Mutating a minibinder against the UPF0225 protein ENH92_05870

The target was UPF0225 protein ENH92_05870 from Pseudomonadota, or possibly one domain of it: MNSNLCPCGSKHLFNECCGPIIEGQLTALTAEMLMRSRYSAFVLKDSKYLSLSWHPSTRPLEIDLESEPLEWLGLSVIEARNGGKDDLEGMVKFRARFEHHGKPGELVENSRFIREGERWFYLDGEPPADRSSAKVGRNEPCPCGSGKKYKRCCGG

The starting design was a 67-residue minibinder: QSMLELVREMKRIISFIFPIMYQQLDYIEEELENPEEMDEEDEEYVEELFEYLLKRFEKMFGKFRRQ

Co-folded model of the target and the binder:
């Protein structure tokens, strides 16, 4: 296994993918490139880059990446709408997998990006409409057999 | 400003950066959208979890204020 592969899942080497963008040698040319660089920065816990790539209007006062002990397991870009080299706005829908206290989890987000000048910035995100197709009622016993309500077990 | 409105706004802001907190906010939102399905223990859990999450959120993003 090549340990230098970019965490963003592009299958390129880090130093030929997100690294130069995070280190400031290159700018992200598209919203998707910015999103991938921000994912890699989360993996590396590079809060400085996350702040710099965050649009000032939505940027947090403090980015604390150490208070949640989790491990990022991978990124999949589902869809990109606009956000090309000539666009001023873009949306990138992605799935990020993680592990927290030994339990797998995932986040799906539709992130908004805007370009000001030659730089893309992360603005904010919306989850996709969450119309779970699960047929089990939330207050019903979990189908796994735990005896807990579904909403506090497999459906949580 | 209702708890549900605050939860929804927090979810828009917190999204990707804190996936555990996001999941917990999503849980609260689902409960508040279906209040008839909450028993007394559910209501207590939601209240305690919300207060905990609000403290963490305000540390990072400041006090919630409408201008």
């Amino acid at each position: 296994m090549n340990s230098n592969l970019c965490p963003c899942g592009s299958k390129h080497l880090f130093n030929e993918c997100c690294g130069p963008i995070i280190e400031g040698q290159l700018t992200a040319l598209t919203a998707e490139m910015l999103m991938r660089s921000r994912y890699s920065a989360f993996v590396l816990k590079d809060s400085k880059y996350l702040s710099l790539s965050w649009h000032p209007s939505t940027r947090p006062l403090e980015i604390d990446l150490e208070s949640e002990p989790l491990e990022w397991l991978g990124l999949s870009v589902i869809e990109a709408r606009n956000g090309g080299k000539d666009d001023l706005e873009g949306m990138v829908k992605f799935r990020a997998r993680f592990e927290h206290h030994g339990k797998p989890g995932e986040l799906v987000e539709n992130s908004r990006f805007i370009r000001e000048g030659e730089r893309w910035f992360y603005l904010d995100g919306e989850p996709p409409a969450d119309r779970s197709s699960a047929k089990v009622g939330r207050n019903e016993p979990c189908p796994c057999g735990s005896g807990k309500k579904y909403k506090r077990c497999c459906g949580g | 400003q209702s708890m549900l409105e605050l939860v929804r706004e927090m979810k828009r802001i917190i999204s990707f950066i804190f996936p555990i907190m996001y999941q917990q906010l999503d849980y609260i939102e689902e409960e508040l959208e279906n209040p008839e399905e909450m028993d007394e223990e559910d209501e207590e859990y939601v209240e305690e979890l919300f207060e905990y999450l609000l403290k963490r959120f305000e540390k990072m993003f400041g006090k919630f204020r409408r201008q």

In the starting model, binder residues 15 to 22, a loop and the beginning of helix 2, lay against a largely hydrophobic target surface that included F42, W54, W72, F98 and L107. Acidic binder residues farther along paired with a basic patch formed by target R138, K149, K151 and R152. The binder's helix 3 also met the target loop running from P60 to E68.

The structures were all computed rather than measured, so every effect on binding is a prediction. Each variant was built on the running best, initially the starting design, and compared with it. Mutations always refer to the binder and were carried forward only when the variant came out ahead.

Variant 1. K11→V in helix 1, with Y22→M and Y27→D in helix 2, was predicted to weaken binding. Binder K11 had no steady partner, but Y22 had rested on target L107, and Y27 on target K151 and R152. The variant could not be placed reliably, so the loss of those aromatic surfaces is only a possible cause.

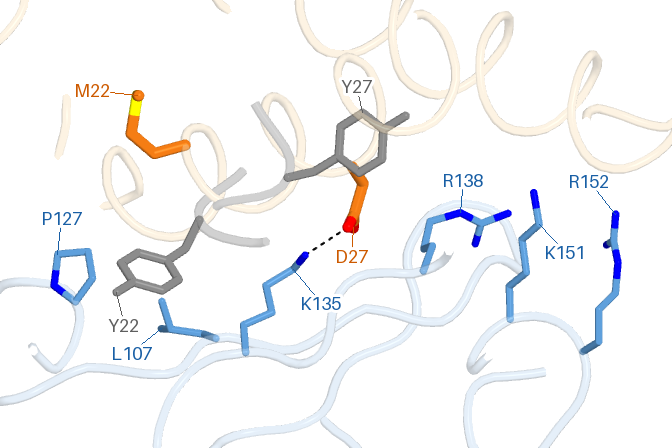
Y27→D and Y22→M near target L107, K151 and R152, with old side chains in gray, new ones in orange and target residues in blue. Each close-up shows one of several predicted models, with close polar atoms joined by dashes; the discussion ignores those that don't recur across predictions.

Variant 2. F16→A in the loop and E30→R in helix 2 were computed to be strongly unfavorable. The phenylalanine had nestled among target Y39, F42, W72, F94 and L107, while the glutamate had formed a salt bridge with target R138. No dependable pose emerged. Alanine removed the ring and arginine reversed a complementary charge, and either could have contributed.

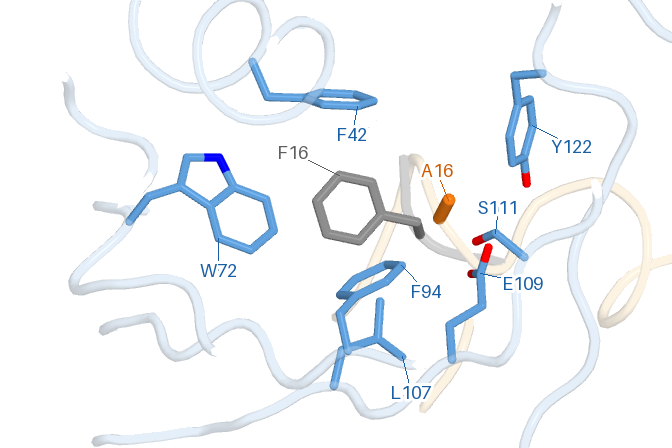
F16→A, overlaid on the earlier pose, among target F42, W72, F94 and L107.

Variant 3. Combining R12→S in helix 1 with E30→Y and E31→R in helix 2 was predicted to weaken binding greatly. Binder R12 had only grazed the target, whereas both glutamates had paired with target R138, and E31 also with target K151. The new arrangement was uncertain, but removing two acids and adding a base probably suited this positive patch poorly.

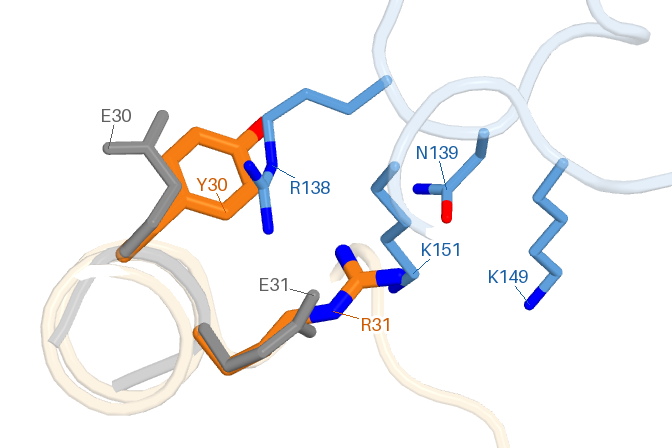
E31→R and E30→Y, overlaid on the earlier pose, beside target R138, K149 and K151.

Variant 4. I20→A in helix 2 and D39→N in the following loop were computed to be highly unfavorable. The isoleucine had lain against target E68, F98 and H100, and the aspartate had paired with target K149. The model gave no trustworthy placement, leaving lost hydrophobic bulk and lost charge as plausible explanations.

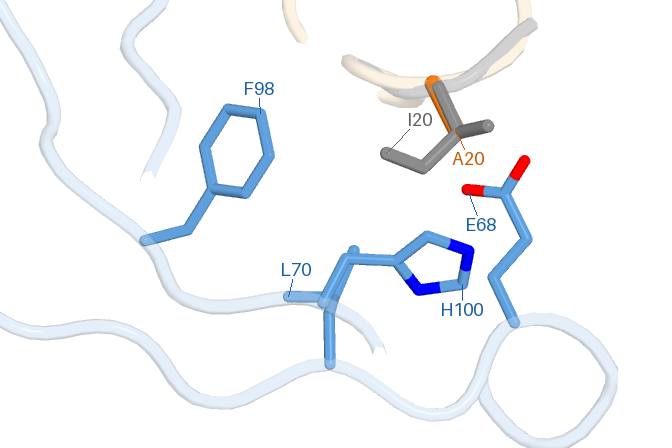
I20→A, superimposed on the earlier pose, with target E68, L70, F98 and H100.

Variant 5. F61→V alone, in helix 3, was predicted to weaken binding. The ring had sat against target P60, and aromatic faces often pair well with proline. A short, branched valine may have been unable to reach it, although the variant's pose was too uncertain to tell.

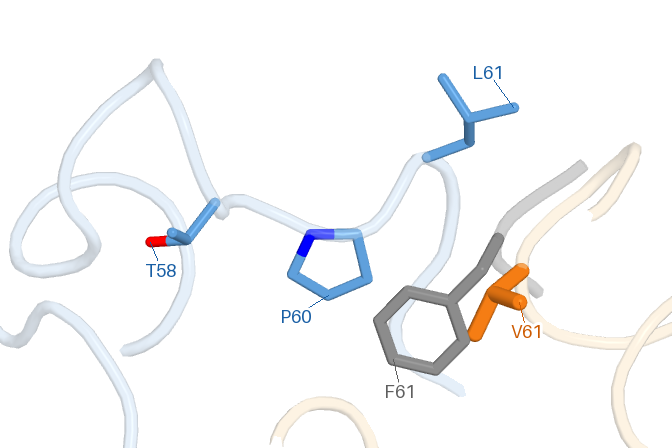
F61→V near target T58, P60 and L61.

Variant 6. Two loop mutations, F16→G and N34→E, were predicted to strengthen binding greatly. Glycine gave up the ring's extensive packing and only brushed target L107, E109 and P128, while binder position 34 had no steady contact before or after. Elsewhere, binder Y22 gained packing against target P128, and binder M60 against target I63. The contacts at the mutated positions do not explain the gain. Glycine can adopt backbone angles that phenylalanine and alanine disfavor, which may have let the binder settle differently, but neither mutation was tested alone. Both entered the running best.

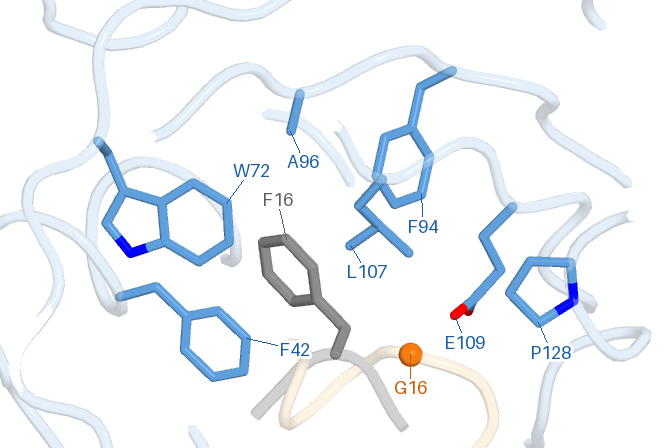
F16→G with target F42, W72, L107, E109 and P128.

Variant 7. I20→V and D26→E, both in helix 2, were computed to be strongly unfavorable. The isoleucine had touched target E68, L70 and H100, with a backbone hydrogen bond to E68. The aspartate had been close to the like charge of target D130. Valine may have filled the space less well, or the longer acid may have increased repulsion, but there was no reliable pose to check.

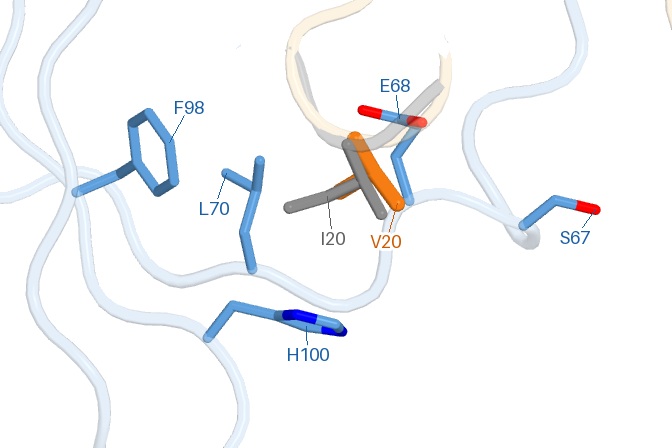
I20→V, overlaid on the earlier pose, near target E68, L70 and H100.

Variant 8. Y22→F and Q23→N in helix 2, plus M60→F in helix 3, were predicted to weaken binding sharply. The first two positions had contacted target P128 and R131, respectively. The methionine had lain along target E62, I63 and D64, its backbone hydrogen-bonded to those of target L61 and E62. A rigid ring might have disturbed that pairing, though the complex was unresolved and the effects could not be separated.

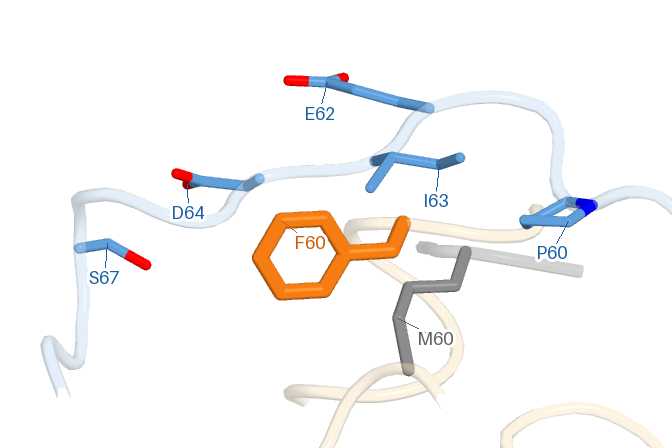
M60→F beside target E62, I63 and D64.

Variant 9. I17→L in the loop, with D42→L and M60→A in helix 3, was computed to be very unfavorable. The isoleucine had packed against target F42, W54 and Y122, the aspartate had formed salt bridges with target K149, K151 and R152, and the methionine had lined the target loop around I63. Altering all three regions together may explain why no convincing pose remained.

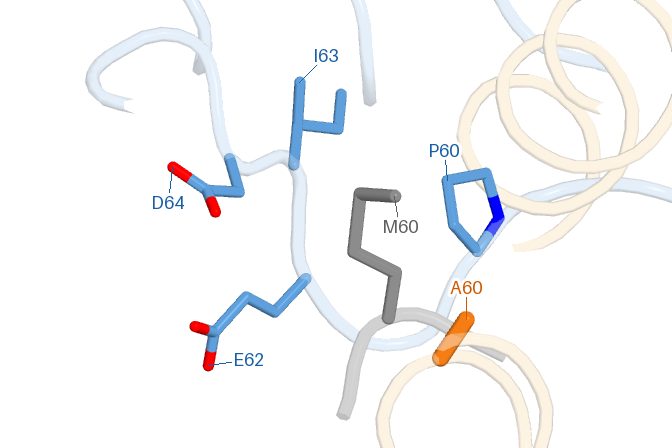
M60→A, placed on the earlier pose, with target P60, E62, I63 and D64.

Variant 10. On its own, Y27→F in helix 2 was predicted to weaken binding greatly. The tyrosine had leaned on target K151, and removing just its hydroxyl left the binder without a dependable placement. A polar tip may suit these charged surroundings, but the packing contact alone does not explain so large an effect.

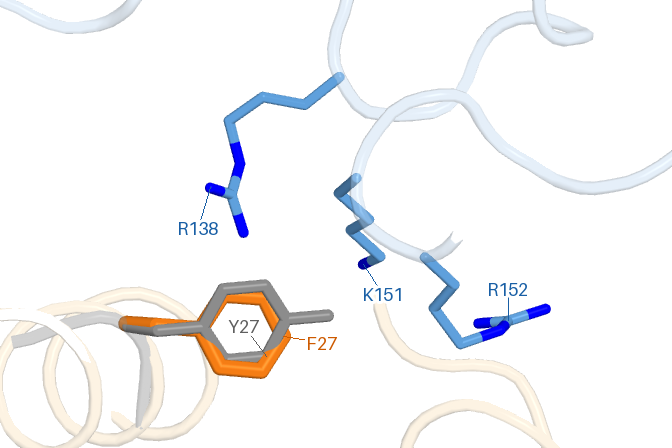
Y27→F, overlaid on the earlier pose, near target R138, K151 and R152.

Variant 11. K11→W in helix 1 and E37→L in the second loop were computed to be strongly unfavorable. In the running best, the lysine had formed a salt bridge with target D130. Tryptophan packed against target R131 instead, and binder M60 lost its contact with target I63. Binder position 37 only skimmed the target in either form. The new packing apparently failed to make up for what was lost.

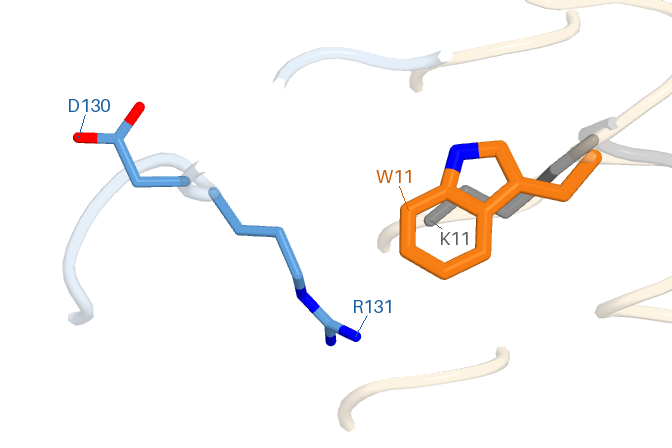
K11→W beside target D130 and R131.

Variant 12. Three adjacent mutations in helix 2, M21→I, Y22→M and Q23→E, were predicted to weaken binding by a wide margin. Binder M21 had made a backbone hydrogen bond to target E68, while the next two residues had rested on target P128 and R131. The new contacts could not be established. Isoleucine's branching close to the backbone, the missing ring or the added charge could each have unsettled this segment.

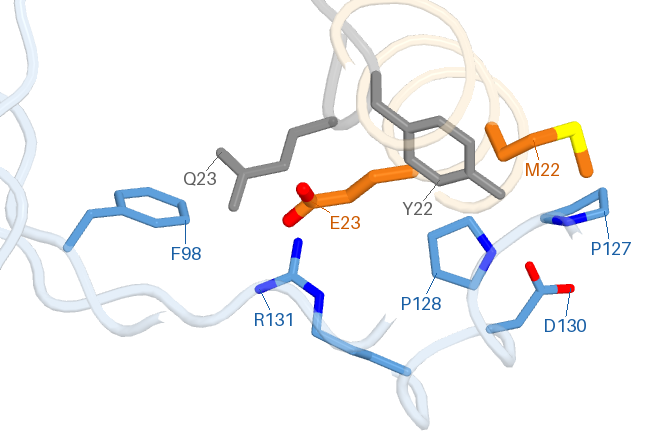
Q23→E and Y22→M, superimposed on the earlier pose, with target P128, D130 and R131.

Variant 13. Q23→D alone was computed to be highly unfavorable. The glutamine had packed against target R131, so an acid might have seemed a natural partner, yet no credible pose resulted. Aspartate is shorter and a poorer helix former, and nearby acids such as binder D26 may have repelled it.

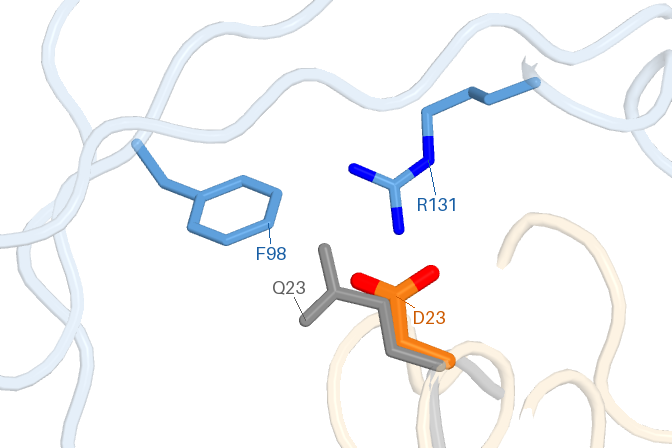
Q23→D, overlaid on the earlier pose, near target F98 and R131.

Variant 14. I17→N alone, in the first loop, was predicted to strengthen binding. Asparagine preserved the isoleucine's packing against target F42, W54 and Y122 and added hydrogen bonds to target R38 and Y122. This aromatic pocket thus offered polar partners that an amide could use and a hydrocarbon could not, which probably explains the gain. Target R131 also acquired a salt bridge with binder E33, along with a nearby like charge in binder K11. The mutation joined the running best.

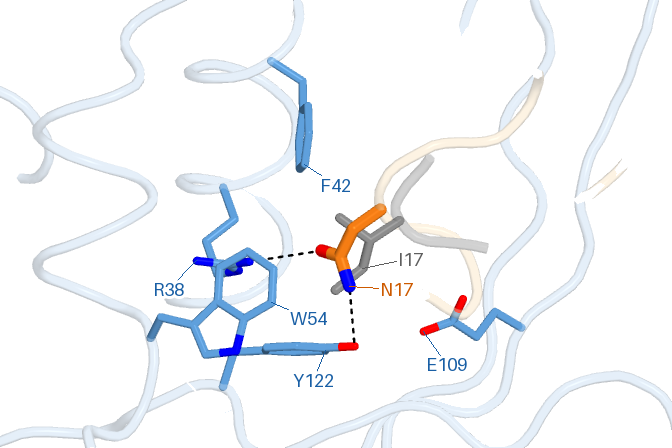
I17→N among target R38, F42, W54 and Y122.

Variant 15. L6→M, I20→L and K59→R, one in each helix, were computed to be favorable. Binder position 6 still had no steady contact. Leucine retained the backbone hydrogen bond to target E68 and the packing against target E68, L70 and H100, while trading target F98 for P69. Arginine kept the lysine's salt bridge with target E62 and added one with target D64, as its broad charged group allows. Binder F61 also gained contact with target W54. Either interface mutation could have been responsible, and all three were carried forward.

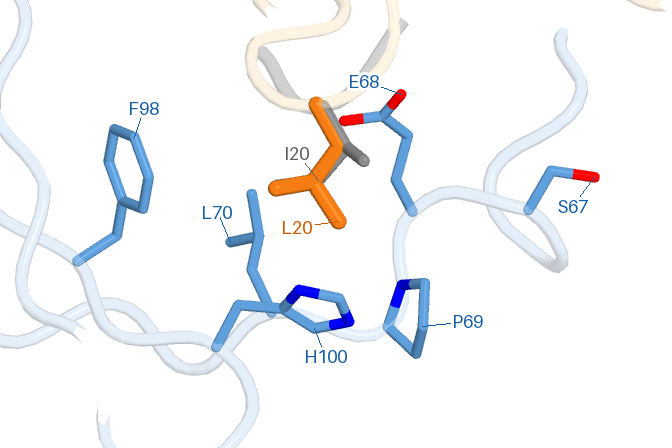
I20→L with target E68, P69, L70, F98 and H100.

Variant 16. G16→Q in the loop, E31→H in helix 2 and E41→Y in helix 3 were predicted to weaken binding severely. By this stage the glycine had a backbone hydrogen bond to target E109. Binder E31 had paired with target R138 and K151, and binder E41 with target R152. The variant's position was indeterminate, but a less flexible loop and the removal of two acids were both plausible costs.

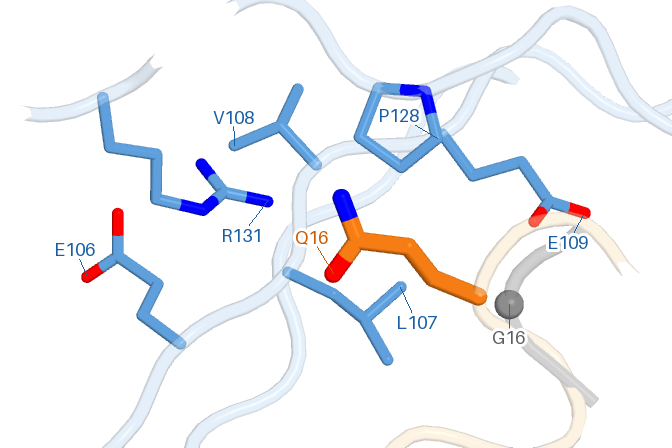
G16→Q, placed on the earlier pose, near target L107, E109 and P128.

Variant 17. Y22→S, Q23→R and E30→Q, all in helix 2, were computed to be very unfavorable. The binder adopted a different pose. Its position 22 lost the packing against target P128, and position 30 lost salt bridges with target K135 and R138, neither finding a steady replacement. The new arginine met target T58, whereas Q23 had only grazed target F98. That contact seems to have been poor compensation.

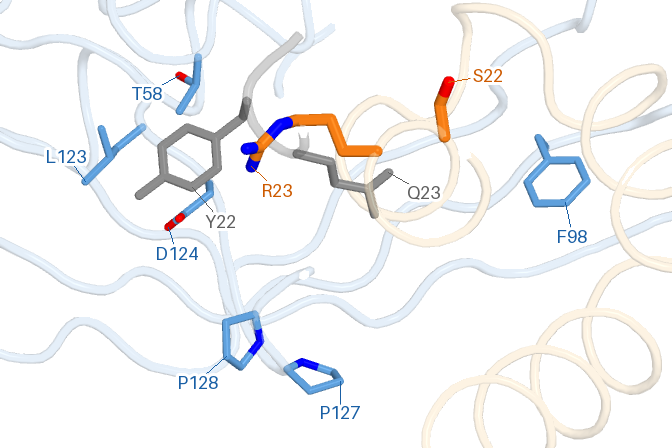
Q23→R and Y22→S with target T58, F98 and P128.

Variant 18. L20→Y in helix 2 and R59→H in helix 3 were predicted to weaken binding. Here too the pose changed. Tyrosine left the leucine's site around target L70 for target D124 and G125, hydrogen-bonding to the latter's backbone. Histidine bonded to target E106 in place of the salt bridges with target E62 and D64. The larger ring may have fitted the old site poorly, or the mostly neutral histidine may have released the acidic loop.

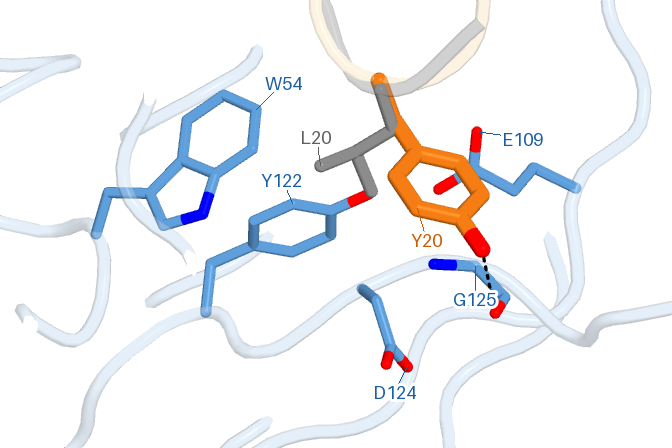
L20→Y, with the old binder overlaid on the new pose, near target Y122, D124 and G125.

Variant 19. P19→R and E30→F in helix 2 were computed to be strongly unfavorable. The proline had been tucked against target L70, W72, F98 and L107, and the glutamate had paired with target K135 and R138. No reliable complex was obtained. Putting a long, charged side chain at a hydrophobic site and a nonpolar ring at a charged one probably mismatched both.

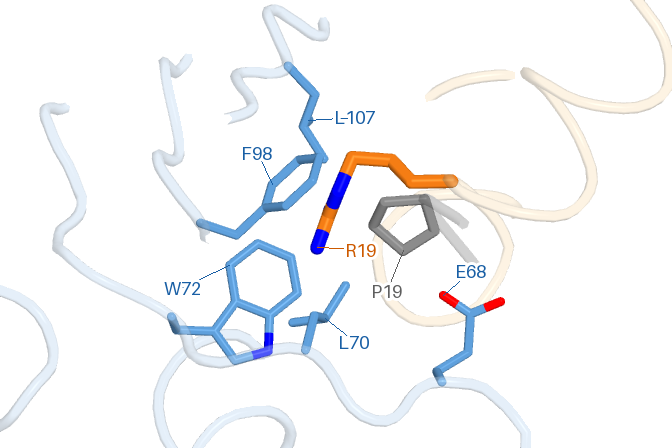
P19→R, overlaid on the earlier pose, among target L70, W72, F98 and L107.

The overall best was variant 15, which carried L6→M, F16→G, I17→N, I20→L, N34→E and K59→R. It had a confidently modeled interface and was predicted to bind far more strongly than the starting design.

Its sequence was: QSMLEMVREMKRIISGNFPLMYQQLDYIEEELEEPEEMDEEDEEYVEELFEYLLKRFERMFGKFRRQ

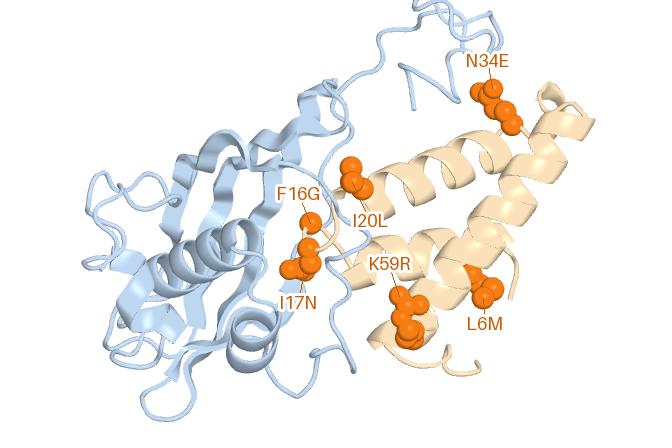
The final complex, with the target in pale blue, the binder in pale orange and side chains that differ from the start as orange spheres.

At the center of this interface, the predictions favored a binder loop rich in hydrogen bonds, followed by hydrophobic side chains of moderate size. Binder S15 and the G16 backbone engaged target E109, while N17 reached target R38 and Y122 and was the only gain traced to a single mutation. Binder P19 and L20 covered the surface around target L70, the backbones of L20 and M21 bonded to target E68, and Y22 rested on target P128.

On either side, the predictions favored complementary charge. Binder E30, E31, D39, E41 and D42 faced the target's basic patch, with binder Y27 alongside. Binder R56 and R59 faced target E62, D64 and E68, while binder M60 and F61 supplied flexible and aromatic packing along the same target loop.

The clearest mutations to avoid, each computed to be unfavorable alone, were Q23→D, Y27→F and F61→V. With less certainty, because the mutations came in groups, the predictions also argued against removing the acids facing the basic patch, replacing binder P19, Y22 or M60, or giving position 20 a smaller or aromatic side chain.